# Designing a minibinder for a Campylobacter concisus MobA/VirD2-like nuclease domain

The target is the MobA/VirD2-like nuclease domain-containing protein from Campylobacter concisus.

Target sequence: MEVVIKFTGSSKNYEGLKAHLRYISRNGEVEVQSSDGCKFIGKSDLNILSESFNSGDRIPTQREIRDNSLKEQREVIHVVFSMKDYQFASGAKIKKVAMNCVSKMYPDNYFCIAIHNDTDNPHCHLVLKVKDYLGRRINPKNLI

Starting binder: MKTARERLKRSFFENRGGSFEIEFEEDDDGDQILTLKFDEDDEILKVRARGPFSQYFAEEFMFSLLKEEIQ

In silico complex, binder last:
Amino acid sequence: MEVVIKFTGSSKNYEGLKAHLRYISRNGEVEVQSSDGCKFIGKSDLNILSESFNSGDRIPTQREIRDNSLKEQREVIHVVFSMKDYQFASGAKIKKVAMNCVSKMYPDNYFCIAIHNDTDNPHCHLVLKVKDYLGRRINPKNLI
Amino acid sequence: MKTARERLKRSFFENRGGSFEIEFEEDDDGDQILTLKFDEDDEILKVRARGPFSQYFAEEFMFSLLKEEIQ
């Protein structure tokens, strides 16, 4: 049995976060579950999910970065979890394990996860906020 | 699923003369690979992490998955 965990990218501003949340949710057609257990489906819920990433430290917009000469840096990271043999894994199991793992490793960081089942290999897309609710950033050397 | 769960249970409860090992390697592409073996030769589970992943994250995911499969 083989599990593959991929860092697939990051978003550096609020617009990038929203675009990626639209991608992993299929523009609201796929359910997204957040680290606190809330579930989001549909375009209206997607907007609420995007705002939930700002409930602690705000993720700056592209305009705010430009107008305030802020340093552009990773604000969320994108991770994919998959299993190579679909006979032994389900998207729901991958999601449960990934949520438990990330919650244990990053208990103070907001994240969300969505299941994609439309391929031969079910996989999960996870979006992890780099700043925790205490304002601390995930250390690049310990980044997944 | 039945086969993977059966294999895990057999390895933990029926084998009494061997040991479990966790091997870490980094391949030429920079992938971090964690392999759970029984008695050096029986690969039970492999976790492959791509990108700037720590060995600790791969270990934690492996143990979380094993905990879920043994229930």

Every structure and binding outcome here comes from computational prediction, with nothing measured.

## The second helix and the strand before it

The first design mutates binder Pro52 to Gln and Phe61 to Asp, and modeling suggests a large loss of affinity. Pro52, in a loop, lies against target Phe7 and Leu143, while Phe61, on the second helix, sits among target Val3, Ile5, Phe81, Val97, Ala98 and Cys101. The variant cannot be placed reliably. Burying a charge in that greasy pocket is a likely cost, though the two mutations are not separated.

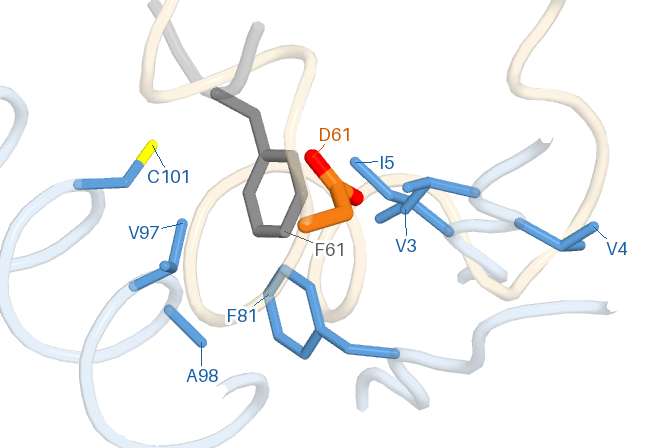
Phe61 to Asp, laid onto the earlier pose, with the old side chain gray, the new one orange and target residues including Val3, Ile5 and Phe81 blue. The close-ups each come from a single predicted structure, whose polar contacts are dashed; the discussion ignores those that don't recur across predictions.

With Glu69 to Asp, the binder is predicted to bind about as well as the starting design. The shorter acid at this end of the helix loses some packing against target Lys93 but keeps the salt bridge, so charge seems to matter more than reach. Glu69 stays.

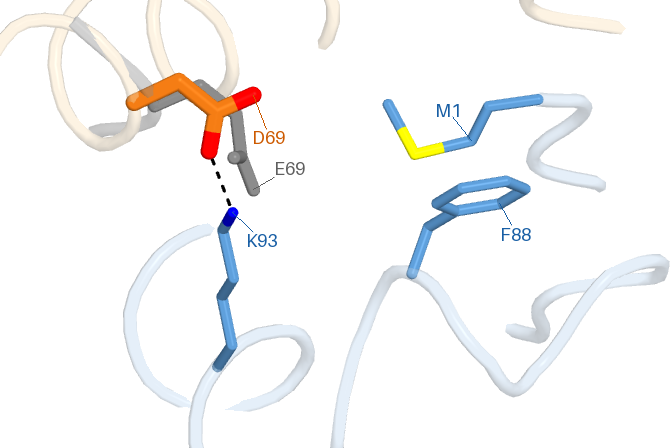
Glu69 to Asp, with target Met1, Phe88 and Lys93.

According to the structural model, Phe61 to Glu sharply decreases binding. No dependable pose emerges, and this time a single mutation is responsible. A carboxylate would give up its water without finding a partner in the hydrophobic pocket.

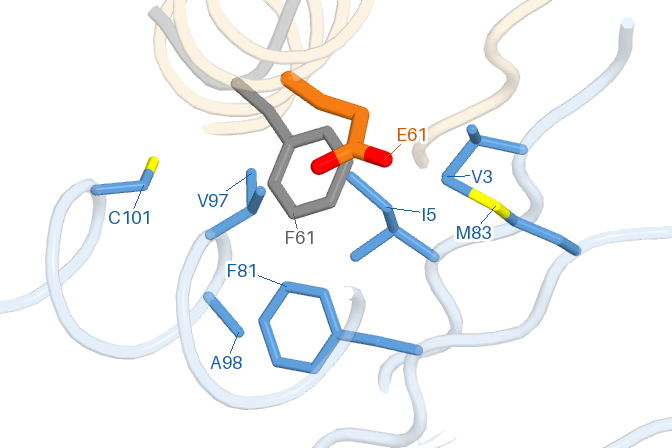
Phe61 to Glu, laid onto the earlier pose, with target Val3, Ile5, Phe81 and Val97.

Modeling suggests that Val47 to Ala together with Glu68 to Arg costs affinity. Val47, on the binder's third strand, touches target Ile5, and Glu68, on the helix, forms a salt bridge with target Lys96 near Lys93. The new pose is uncertain, but either the smaller hydrophobe or a positive charge facing two lysines could be to blame.

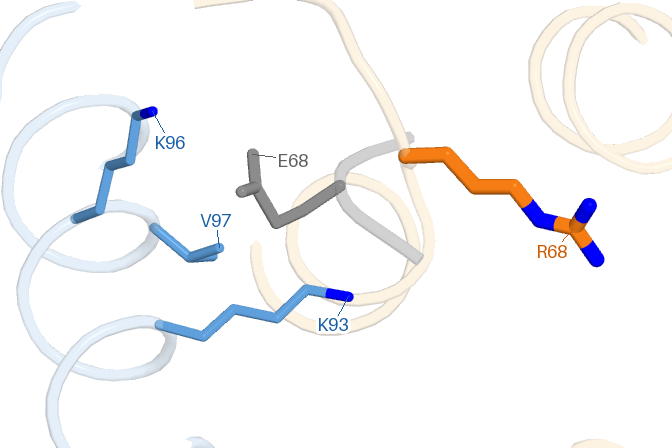
Glu68 to Arg, with target Lys93, Lys96 and Val97.

## The loop and the strand pairing

The Phe53 to Ile variant is predicted to bind far better than the starting design. This loop residue keeps target Ile5 and trades Phe7 for Lys6 and Ile144. Along the helix, binder Leu65 and Glu69 pick up target Lys93 and Met1 respectively, while Glu60 loses Cys101. A compact, branched hydrophobe may let the whole binder seat better. This becomes the best design so far.

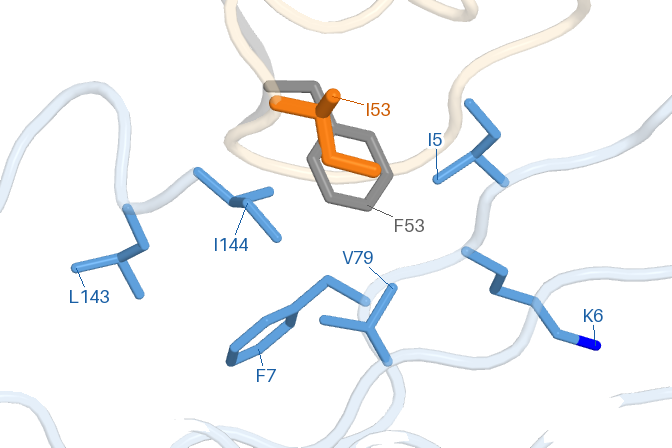
Phe53 to Ile, with target Ile5, Lys6, Phe7 and Ile144.

In the model, Arg48 to Lys plus Pro52 to Asn greatly decreases binding. Lys48 preserves the strand's backbone hydrogen bonds to target Val3 and Ile5, but loses arginine's salt bridge to Glu2 and its contact with Val4. Asn52 still meets target Phe7 and reaches Pro140, but gives up Leu143 and the backbone bonds to Leu143 and Ile144. Binder Arg7 also ends up near the like-charged target Lys104. Either mutation could account for the loss.

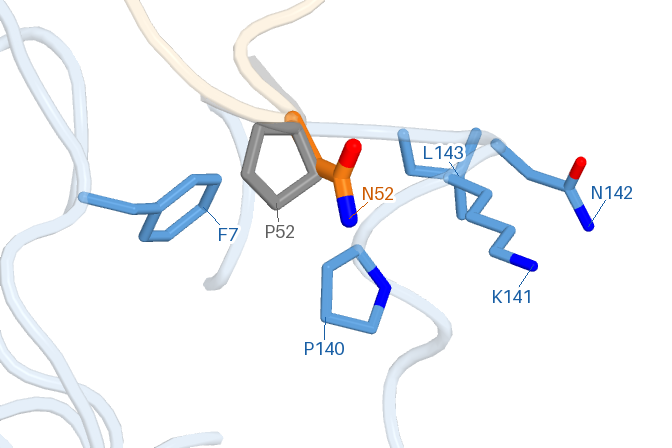
Pro52 to Asn, with target Phe7, Pro140 and Leu143.

Modeling suggests that the binder loses much of its affinity with Lys46 to Pro. The Lys46 backbone hydrogen-bonds to target Met1 and Val3, pairing the two proteins' strands. Proline has no amide hydrogen to donate and fits poorly in a sheet, which probably explains why no convincing complex forms.

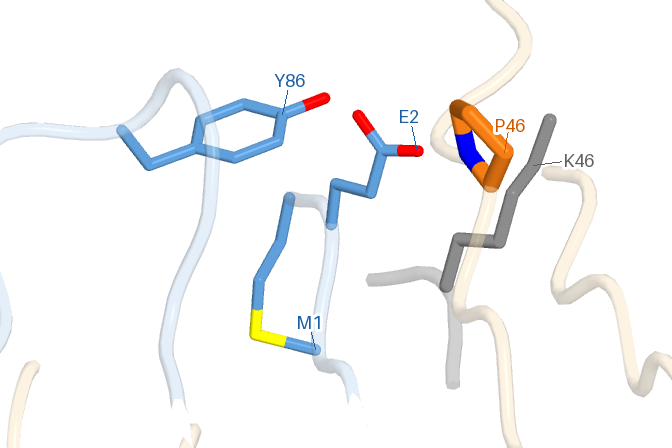
Lys46 to Pro, with target Met1, Glu2 and Tyr86.

The Ser54 to Phe variant is predicted to bind far worse than the best design so far. In the loop, Ser54 hydrogen-bonds to the backbone of target Ile144 through both its own backbone and its hydroxyl. Phenylalanine removes the hydroxyl and adds bulk, and the model cannot settle on a pose.

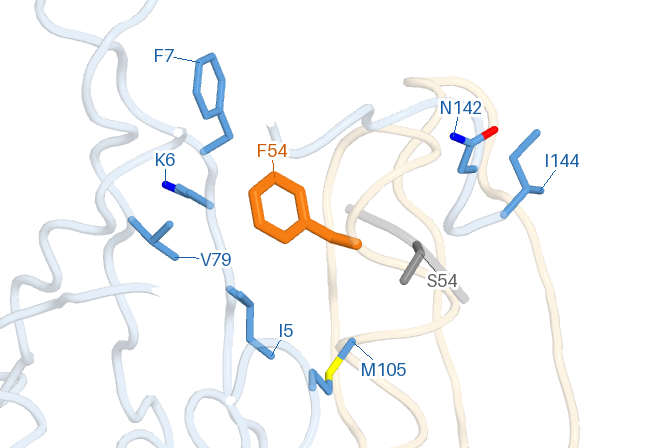
Ser54 to Phe, with target residues including Phe7, Met105 and Ile144.

## The helix face and its surroundings

According to the structural model, Glu60 to Trp leaves binding essentially unaffected. The salt bridge to target Lys104 gives way to contacts with Cys101 and Lys104, apparently an even trade of charge pairing for packing. Glu60 is kept.

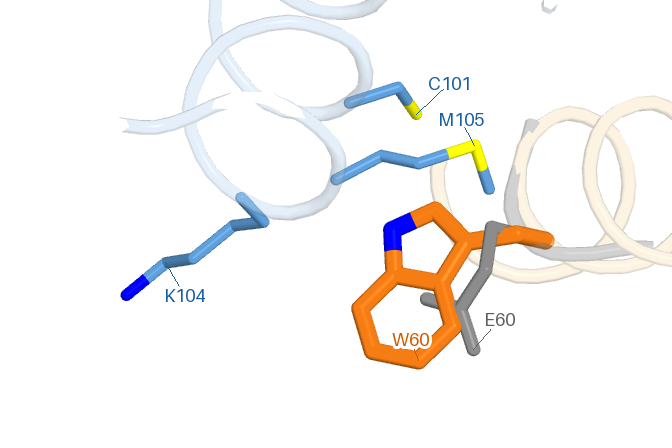
Glu60 to Trp, with target Cys101, Lys104 and Met105.

Modeling suggests that Phe61 to Asn lowers affinity. Asparagine reaches only target Ile5 in the pocket, and the binder's Glu60 salt bridge to target Lys104 disappears too. The penalty is milder than with glutamate, consistent with a neutral group being easier to bury, but it cannot fill the space as the ring does.

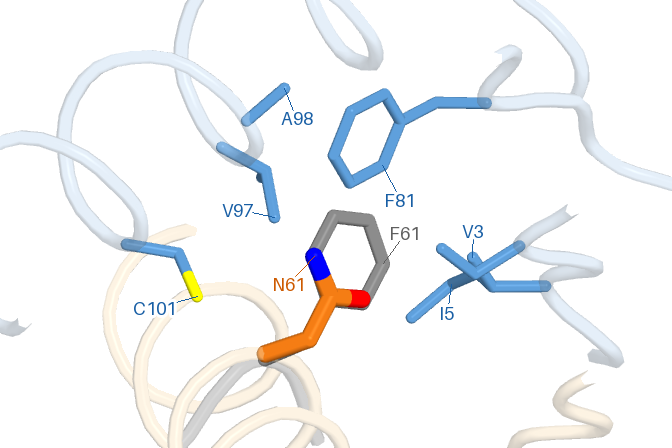
Phe61 to Asn, with target Val3, Ile5, Phe81 and Val97.

The Ile44 to Val variant is predicted to bind no differently from the best design so far. Both residues merely graze target Met1 from the binder's third strand, so there is little to gain or lose. Ile44 remains.

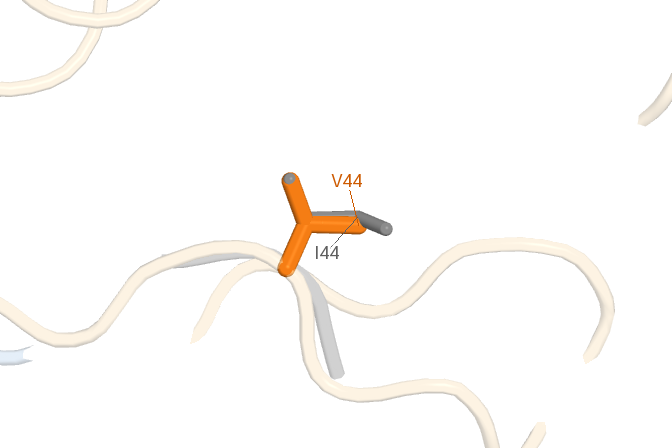
Ile44 to Val, with no target residue close enough to draw.

In the model, Ser54 to Tyr decreases binding. The backbone bond to target Ile144 survives but the side-chain bond does not, and binder Ile53 and Glu69 lose target Lys6 and Met1 respectively. Tyrosine costs less than phenylalanine, for reasons the contacts leave unclear, but both suggest this spot suits a small hydrogen-bond donor.

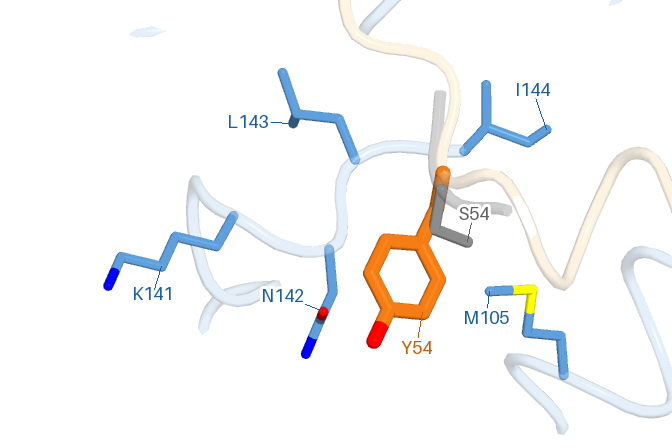
Ser54 to Tyr, with target Met105, Leu143 and Ile144.

Modeling suggests that the binder gains affinity with Tyr56 to Lys. Either residue rests against target Met105 from the second helix, and binder Glu60 regains target Cys101. That small change does not clearly explain the gain. Lys56 joins Ile53 in the best design so far.

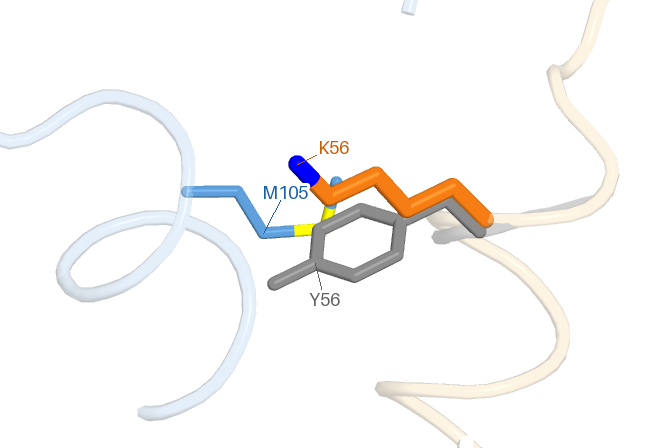
Tyr56 to Lys, with target Met105.

## The turn from strand to helix

The Ile53 to Thr variant is predicted to bind far worse than the best design so far. Isoleucine contacts target Ile5, Lys6 and Ile144, whereas threonine only brushes Ile144. Both are branched, so the site seems to need isoleucine's extra nonpolar bulk.

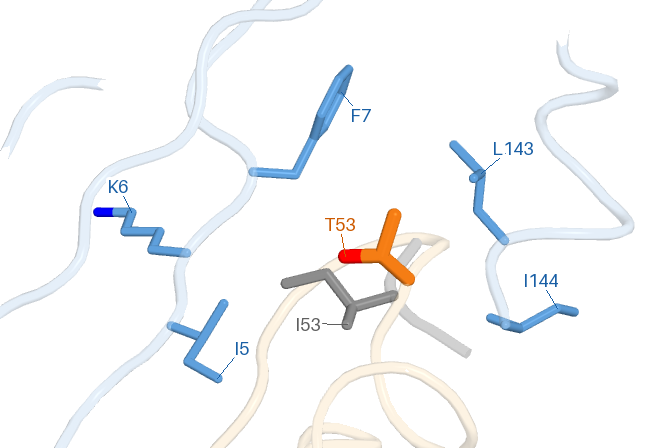
Ile53 to Thr, with target Ile5, Lys6 and Ile144.

According to the structural model, Pro52 to Leu leaves binding about the same. Leucine still lies against target Phe7 and Leu143, the backbone bond moves from Leu143 to Ile144, and binder Ile53 loses target Lys6. Hydrophobic cover appears to be enough here without proline's rigidity. Pro52 is retained.

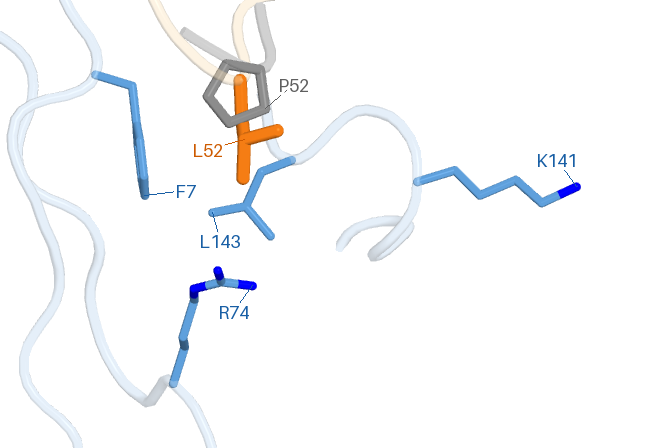
Pro52 to Leu, with target Phe7 and Leu143.

Modeling suggests a gain in affinity from Arg50 to Ile combined with Phe57 to Met. On the strand, Ile50 keeps the backbone bonds to target Ile5 and Phe7, adds contact with Val4, and touches Lys6 without arginine's like charge. On the helix, Met57 keeps target Ile5 and Met105 and gains Tyr106, but gives up Phe81, Cys101, Val102 and Ile144. Binder Leu45 and Val47 also gain target Val3. Relief of charge repulsion is a plausible contributor, but neither mutation is tested alone. Both are carried forward.

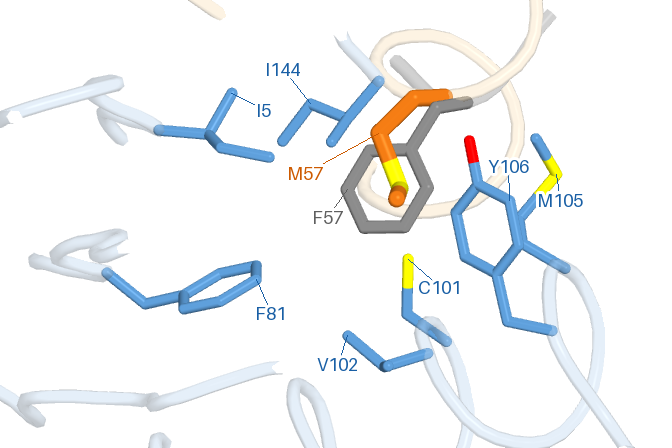
Phe57 to Met, with target residues including Ile5, Met105 and Tyr106.

## What the target wants

The best design overall carries Arg50 to Ile, Phe53 to Ile, Tyr56 to Lys and Phe57 to Met, and is predicted to bind far better than the start, with a confidently modeled interface.

Final binder: MKTARERLKRSFFENRGGSFEIEFEEDDDGDQILTLKFDEDDEILKVRAIGPISQKMAEEFMFSLLKEEIQ

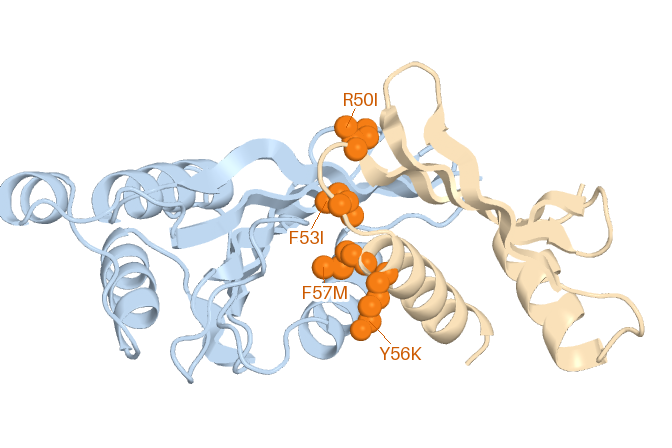
The final complex, with the target pale blue, the binder pale orange and the mutated side chains as orange spheres.

The predictions favor a binder strand that pairs with the target's first strand through backbone bonds at positions 46, 48 and 50, with no proline at 46. The best design has Arg48 opposite target Glu2 and an uncharged Ile50 beside target Lys6, though neither is tested in isolation.

In the loop, they favor proline or leucine at 52, isoleucine over phenylalanine or threonine at 53, and serine over an aromatic ring at 54, next to target Ile144.

On the helix, they favor Phe61 filling the pocket around target Val3, Ile5, Phe81 and Val97, where polar and especially acidic residues are best avoided. Lysine is preferred to tyrosine at 56, and methionine works at 57 alongside Ile50. Acids at 68 and 69 complement target Lys96 and Lys93, while positions 44 and 60 tolerate the substitutions tried.